Nanobody variants against an EFTu/EF1A C-terminal domain

The nanobody covered a surface built mostly of beta strands, where hydrophobic, small polar and acidic side chains lay beside a polar loop. That surface belonged to a Flavobacteriales protein containing a translation elongation factor EFTu/EF1A C-terminal domain.

Target sequence: MLQSHFVALLTYVSEKNGGRKTPASSGYRPTLKFTYIDGEFSGVQHFIDTDLVFAGDTVSAEITLINTDNFKGKLYVGLDFEFFEGPILIGSGIITQIGKEFMLFQNEKR

Starting nanobody: QGQLVESGGGLVQPGGSLRLSCADAGSFDDILSMGWYRQAPGKERELVARIYGGRYINYADFVKGRFTISRDNAKSTLYLQMNSLKPEDTAMYYCAKRAFTGRGTEQTYWGQGTRVTVSA

Predicted complex (target, then binder):
Amino acid sequence: MLQSHFVALLTYVSEKNGGRKTPASSGYRPTLKFTYIDGEFSGVQHFIDTDLVFAGDTVSAEITLINTDNFKGKLYVGLDFEFFEGPILIGSGIITQIGKEFMLFQNEKR
Amino acid sequence: QGQLVESGGGLVQPGGSLRLSCADAGSFDDILSMGWYRQAPGKERELVARIYGGRYINYADFVKGRFTISRDNAKSTLYLQMNSLKPEDTAMYYCAKRAFTGRGTEQTYWGQGTRVTVSA
């Protein structure tokens, strides 16, 4: 298992508003978009206190990014992001804790 | 839209306290966060405090423990307790609610604001 890069609190869109029809399990890898970082990224969600997450749920998760080169100095506690399946918004997250691999990258937020 | 209504602003001396309230008359489905932002004349609007996912609280650095955000779900009301106020806290204070839409976006709903003036 890869060490997580950060912990986030995730809020999943409800089914009635177009969220997932089936629950997500740890290993779920939707596309992420951060407001100030151009492009789309992949991030694996490992849920901390539950095995399954349903549309409309709020859950804490460890996030592992597939490629970290674009994030040096750009991630900080309180940064929010959205996650998608193709064009469909599935949820949003906010970084609550930064992992050891990004400790050296924390020189940008004072 | 008139879904969010702020109150509790006013004139206060340095070191004083105010409690802002934000009544939310709108839908509570798919709420991502609720929070307080402020805008001083000639400045950009900035985050003061927010509650994300109903349980993670995020304060701007300038708050430094002086303000406390809370939510009363039974009354659908968001609060900001502001203590040890300083002249630099003078601004319009806005309540904001972010919620998911069914069209693949988040939408932010703003109140009309309540003025806080801190001066001798």

Nothing was measured: the structures were predicted, and each outcome came from comparing their computed interface scores. Residues were numbered sequentially along each chain, not by an antibody scheme. Each step mutated the incumbent, the best nanobody so far.

1. Arg98 to Phe, in CDR3, scored below the starting design. The arginine had formed a salt bridge with target Asp80, which a neutral ring could not supply. That loss was a plausible cause, although the variant could not be placed reliably on the target.

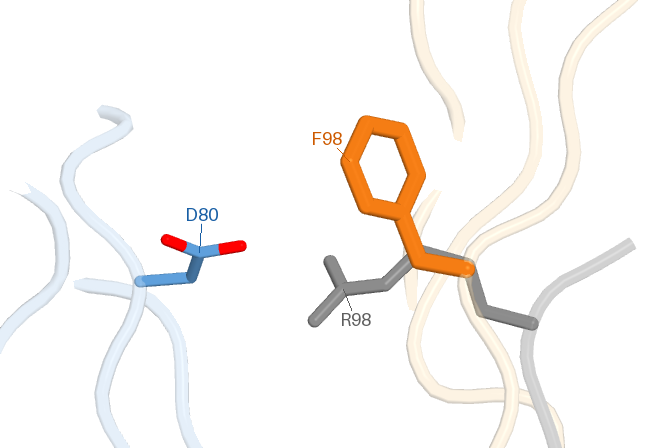
Arg98 to Phe near target Asp80, with the old side chain gray, the new one orange and target residues blue. Each close-up shows one of several predicted models, with close polar atoms joined by dashes; the discussion ignores those that don't recur across predictions.

2. Glu106 to Arg, also in CDR3, ranked higher and became the incumbent. The glutamate had held its negative charge close to target Glu82. Arginine kept the packing on Glu82 and the hydrogen bond to target Ser92 while adding salt bridges to target Asp80 and Glu82, apparently turning repulsion into attraction.

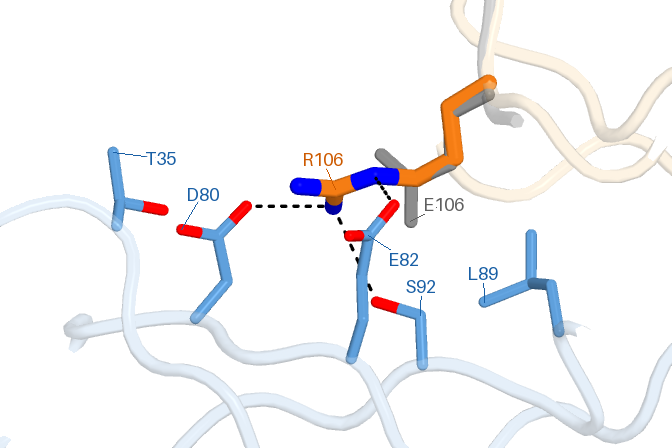
Glu106 to Arg beside target Asp80, Glu82 and Ser92.

3. Tyr56 to Gln in CDR2, with Thr101 to Gln in CDR3, scored far below the incumbent. Tyr56 had rested on target Ile94 and Thr96, whereas Thr101 only grazed target Asn17. Lost aromatic packing seemed the likelier cause, but the mutations were not separated and the modelled complex was uncertain.

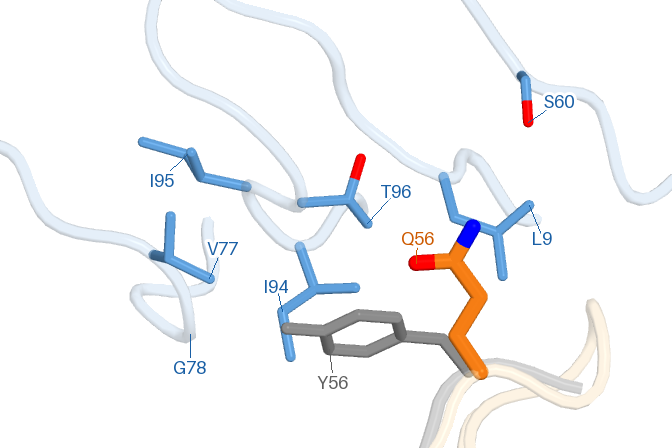
Tyr56 to Gln, laid onto the earlier design's pose, near target Ile94 and Thr96.

4. Arg55 to His in CDR2, with Arg106 to Lys, was inferior by the score. Arg55 had packed against target Leu9 and hydrogen-bonded to the backbone of target Thr58. Histidine is shorter, and lysine lacks the branched guanidinium group suited to bridging two carboxylates. With no dependable structure, either mutation could have been responsible.

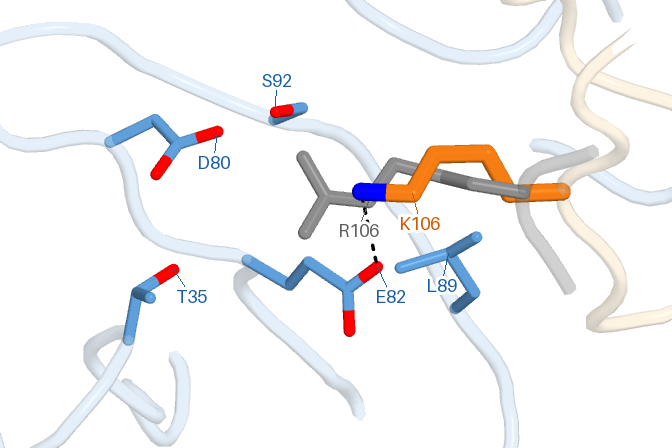
Arg106 to Lys near target Asp80, Glu82 and Ser92.

5. Thr101 to Ile was predicted to bind worse. The threonine had made only marginal contact with target Asn17, and the variant's placement was unresolved, so the contacts did not explain the result.

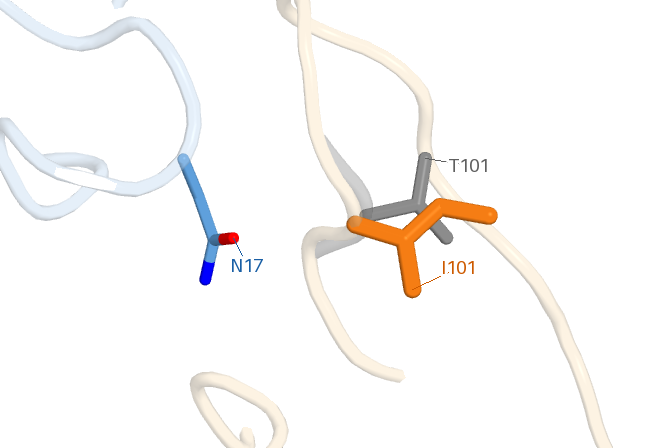
Thr101 to Ile beside target Asn17.

6. Tyr52 to Gln, in CDR2, ranked far lower. The tyrosine had lain against target Gly93 and Ile94, hydrogen-bonding to target Ser92 and to the backbone at Ser92 and Gly93. Glutamine can also form hydrogen bonds, yet it yielded no convincing binding mode, suggesting that the ring mattered.

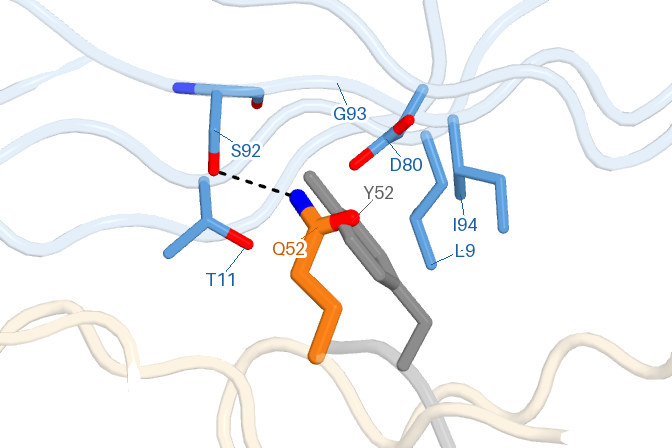
Tyr52 to Gln near target Ser92, Gly93 and Ile94.

7. Tyr52 to Trp was predicted to stabilize the complex and was carried forward. Tryptophan gave up the tyrosine's hydrogen bonds but extended the packing from target Gly93 and Ile94 to Leu9, Asp80 and Ser92. Glycine leaves a strand's backbone exposed, and covering it with a broad, flat ring appeared to be worth more than those bonds.

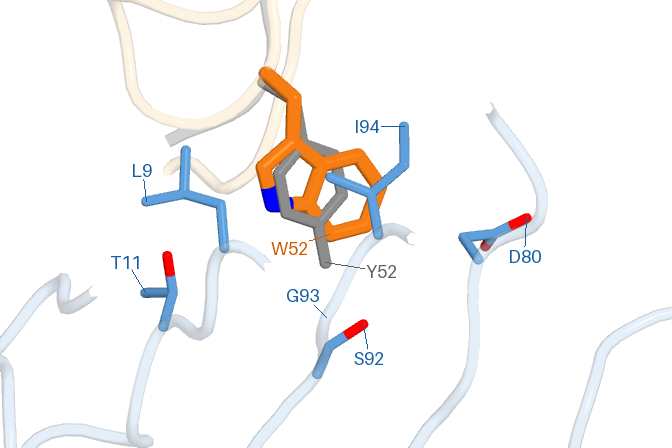
Tyr52 to Trp among target Leu9, Asp80, Ser92, Gly93 and Ile94.

8. Arg106 to Leu scored below the new incumbent. Leucine still leaned on target Glu82 but lost both salt bridges and the hydrogen bond to target Ser92. Elsewhere, binder Arg50 and Arg98 gained salt bridges to target Asp80 and Glu82, respectively, and binder Asp30 stopped packing against target Ser14. The replacement bridges apparently did not compensate.

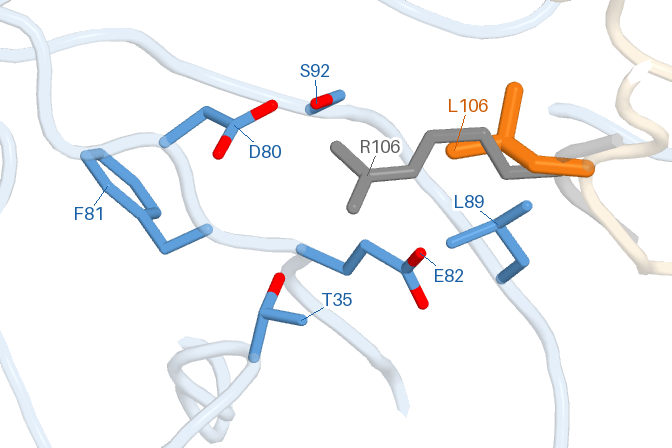
Arg106 to Leu beside target Asp80, Glu82 and Ser92.

9. Trp52 to Leu, paired with Thr105 to Val in CDR3, was predicted to bind far worse. Thr105 had merely brushed target Leu89, while Trp52 had spread across the strands. No trustworthy structure emerged. A need for an aromatic ring at position 52 fitted steps 6 and 7, though the valine's share remained unknown.

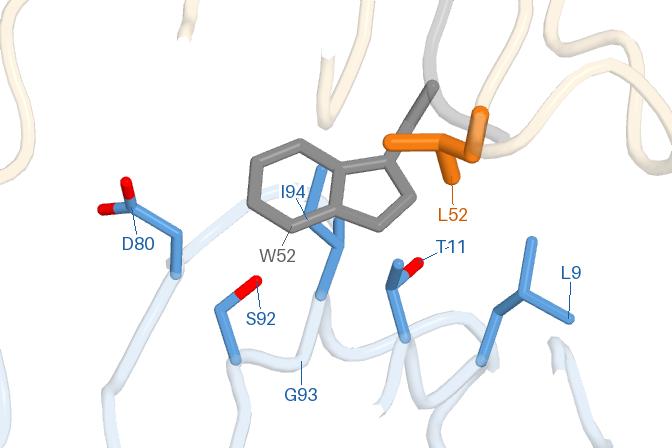
Trp52 to Leu near target Leu9, Gly93 and Ile94.

10. With Phe100 to Leu, in CDR3, the design ranked far lower. The phenyl ring had nestled among target Thr11, Val13, Leu89, Gly91 and Ser92. The variant had no well-defined placement, and hydrophobicity alone seemed insufficient without the ring's size and flatness.

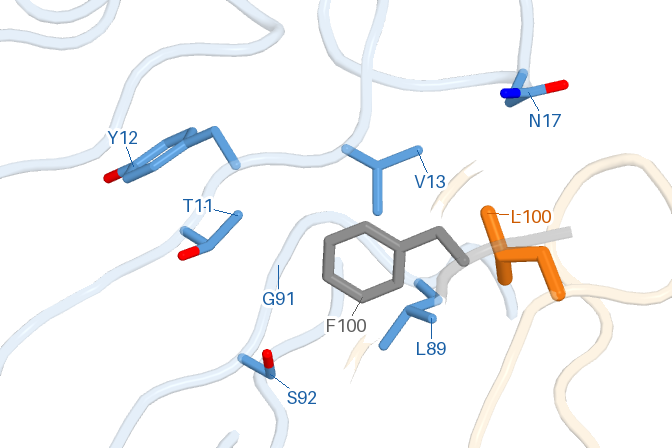
Phe100 to Leu among target Thr11, Val13, Leu89 and Gly91.

11. Phe100 to Gly, with Arg106 to Asn, was far inferior by the score. The pair removed both the ring over target Gly91 and the charge facing target Asp80 and Glu82, leaving the complex poorly determined. Earlier single mutations suggested that both losses contributed.

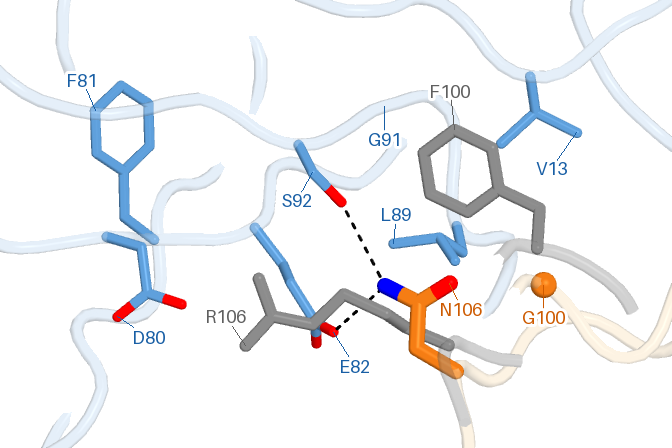
Phe100 to Gly and Arg106 to Asn near target Val13, Asp80, Glu82 and Gly91.

12. Arg50 to Gln and Gly53 to Ala, both in CDR2, together scored above the incumbent and were kept. Arg50 had hydrogen-bonded to the backbone of target Gly78, whereas glutamine only skimmed Gly78 and Ile94. Alanine extended the glycine's faint contact with target Leu9 to Thr11 and Thr58, and binder Asp30 lost its packing on target Ser14. These contacts did not explain the gain, and neither mutation could be credited alone.

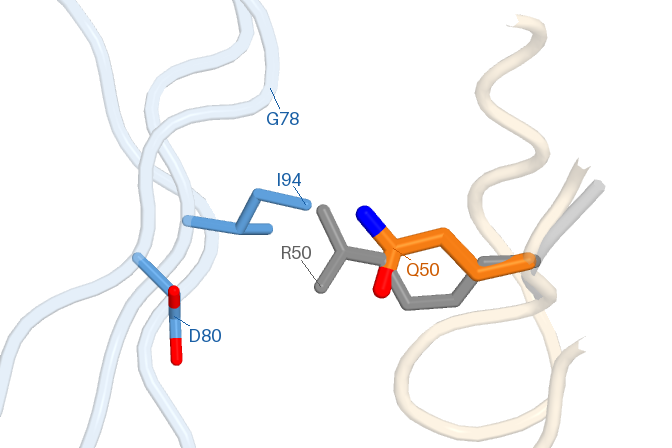
Arg50 to Gln near target Gly78, Asp80 and Ile94.

13. Ala53 to Leu was predicted to destabilize the complex severely. The alanine's methyl group had sat just within reach of target Leu9, Thr11 and Thr58. Leucine may have been too bulky for that space, but the model was too uncertain to show a clash.

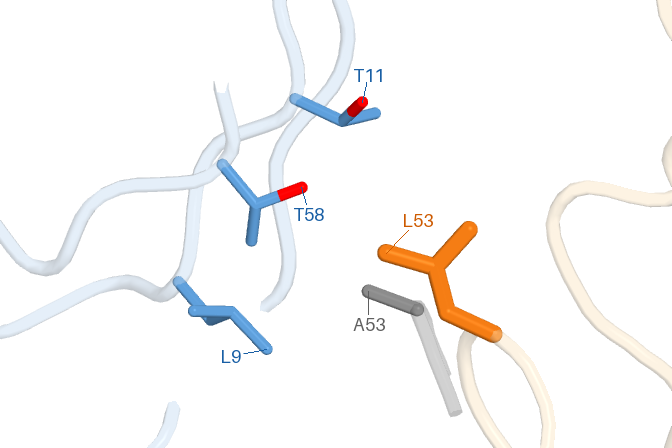
Ala53 to Leu near target Leu9, Thr11 and Thr58.

14. Asn58 to Tyr, in CDR2, ranked lower. The asparagine had scarcely reached target Val77 and Gly78, while tyrosine packed against both and hydrogen-bonded to the Val77 backbone. The added contacts left the decline unexplained.

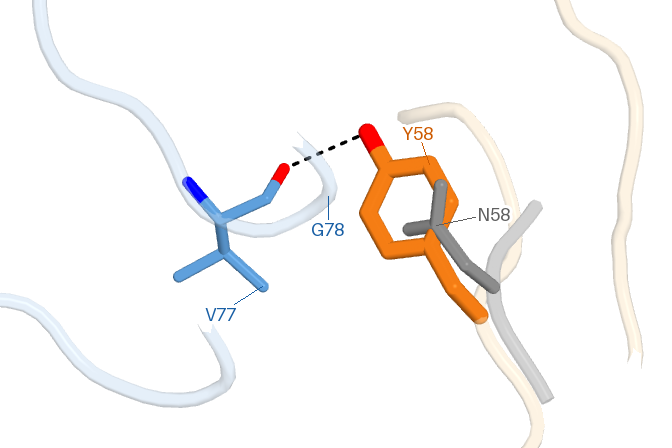
Asn58 to Tyr beside target Val77 and Gly78.

15. Phe100 to Tyr scored below the incumbent. Tyrosine retained the phenylalanine's packing partners and added hydrogen bonds to target Ser92 and the backbone of target Thr11 and Ser92. Stripping water from the hydroxyl may have cost more than those bonds returned.

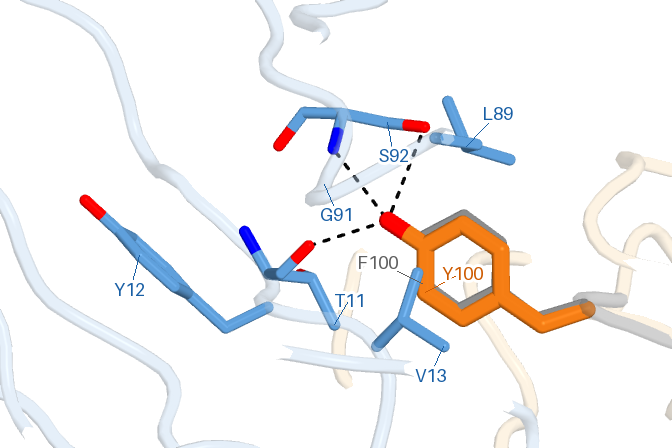
Phe100 to Tyr among target Thr11, Val13, Leu89 and Ser92.

16. Asp30 to Tyr and Leu32 to Asn, both in CDR1, were together predicted to bind far worse. Asp30 had hydrogen-bonded to target Ser14 and Asn17, whereas tyrosine found no lasting contact. Asn32 exchanged leucine's packing on target Thr11 and Ser92 for a hydrogen bond to Ser92. Binder Trp52 also traded contact with target Asp80 for Leu10 and Thr11, hinting at a wider shift that could not be assigned to either mutation.

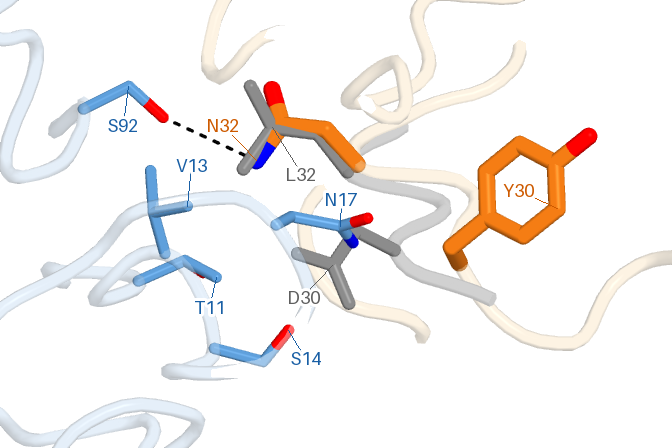
Asp30 to Tyr and Leu32 to Asn near target Thr11, Ser14, Asn17 and Ser92.

The best design was the incumbent from step 12, carrying Arg50 to Gln, Tyr52 to Trp, Gly53 to Ala and Glu106 to Arg. It scored far above the start, and its interface was predicted with confidence.

Final nanobody: QGQLVESGGGLVQPGGSLRLSCADAGSFDDILSMGWYRQAPGKERELVAQIWAGRYINYADFVKGRFTISRDNAKSTLYLQMNSLKPEDTAMYYCAKRAFTGRGTRQTYWGQGTRVTVSA

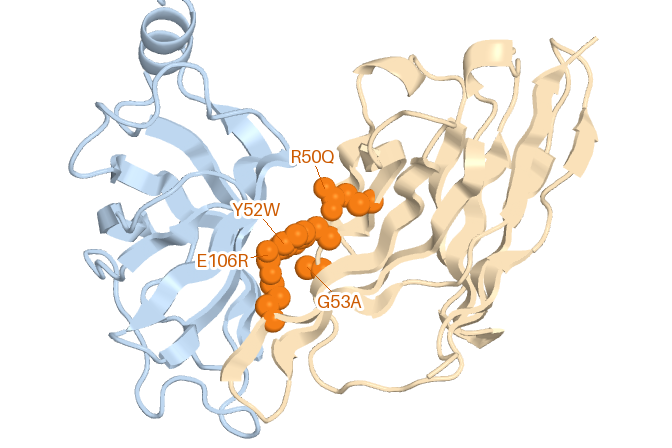
The final complex, with the target pale blue, the binder pale orange and side chains differing from the start as orange spheres.

The predictions favored aromatic rings over the target's strands: tryptophan at binder position 52 over Gly93, phenylalanine at 100 over Gly91 and, less certainly, tyrosine at 56 against Ile94 and Thr96. They also favored arginines at 98 and 106, facing the acidic patch of target Asp80 and Glu82. Binder Asp30, Leu32 and Arg55 supplied hydrogen bonds or packing but were tested only in double mutants, and the salt bridge from binder Asp29 to target Lys16 went untested. Gln50 and Ala53 were favored as a pair. The predictions disfavored nonaromatic residues at 52 or 100, a hydroxyl on the ring at 100, an acidic or neutral residue at 106, and larger side chains at 53, 58 or 101.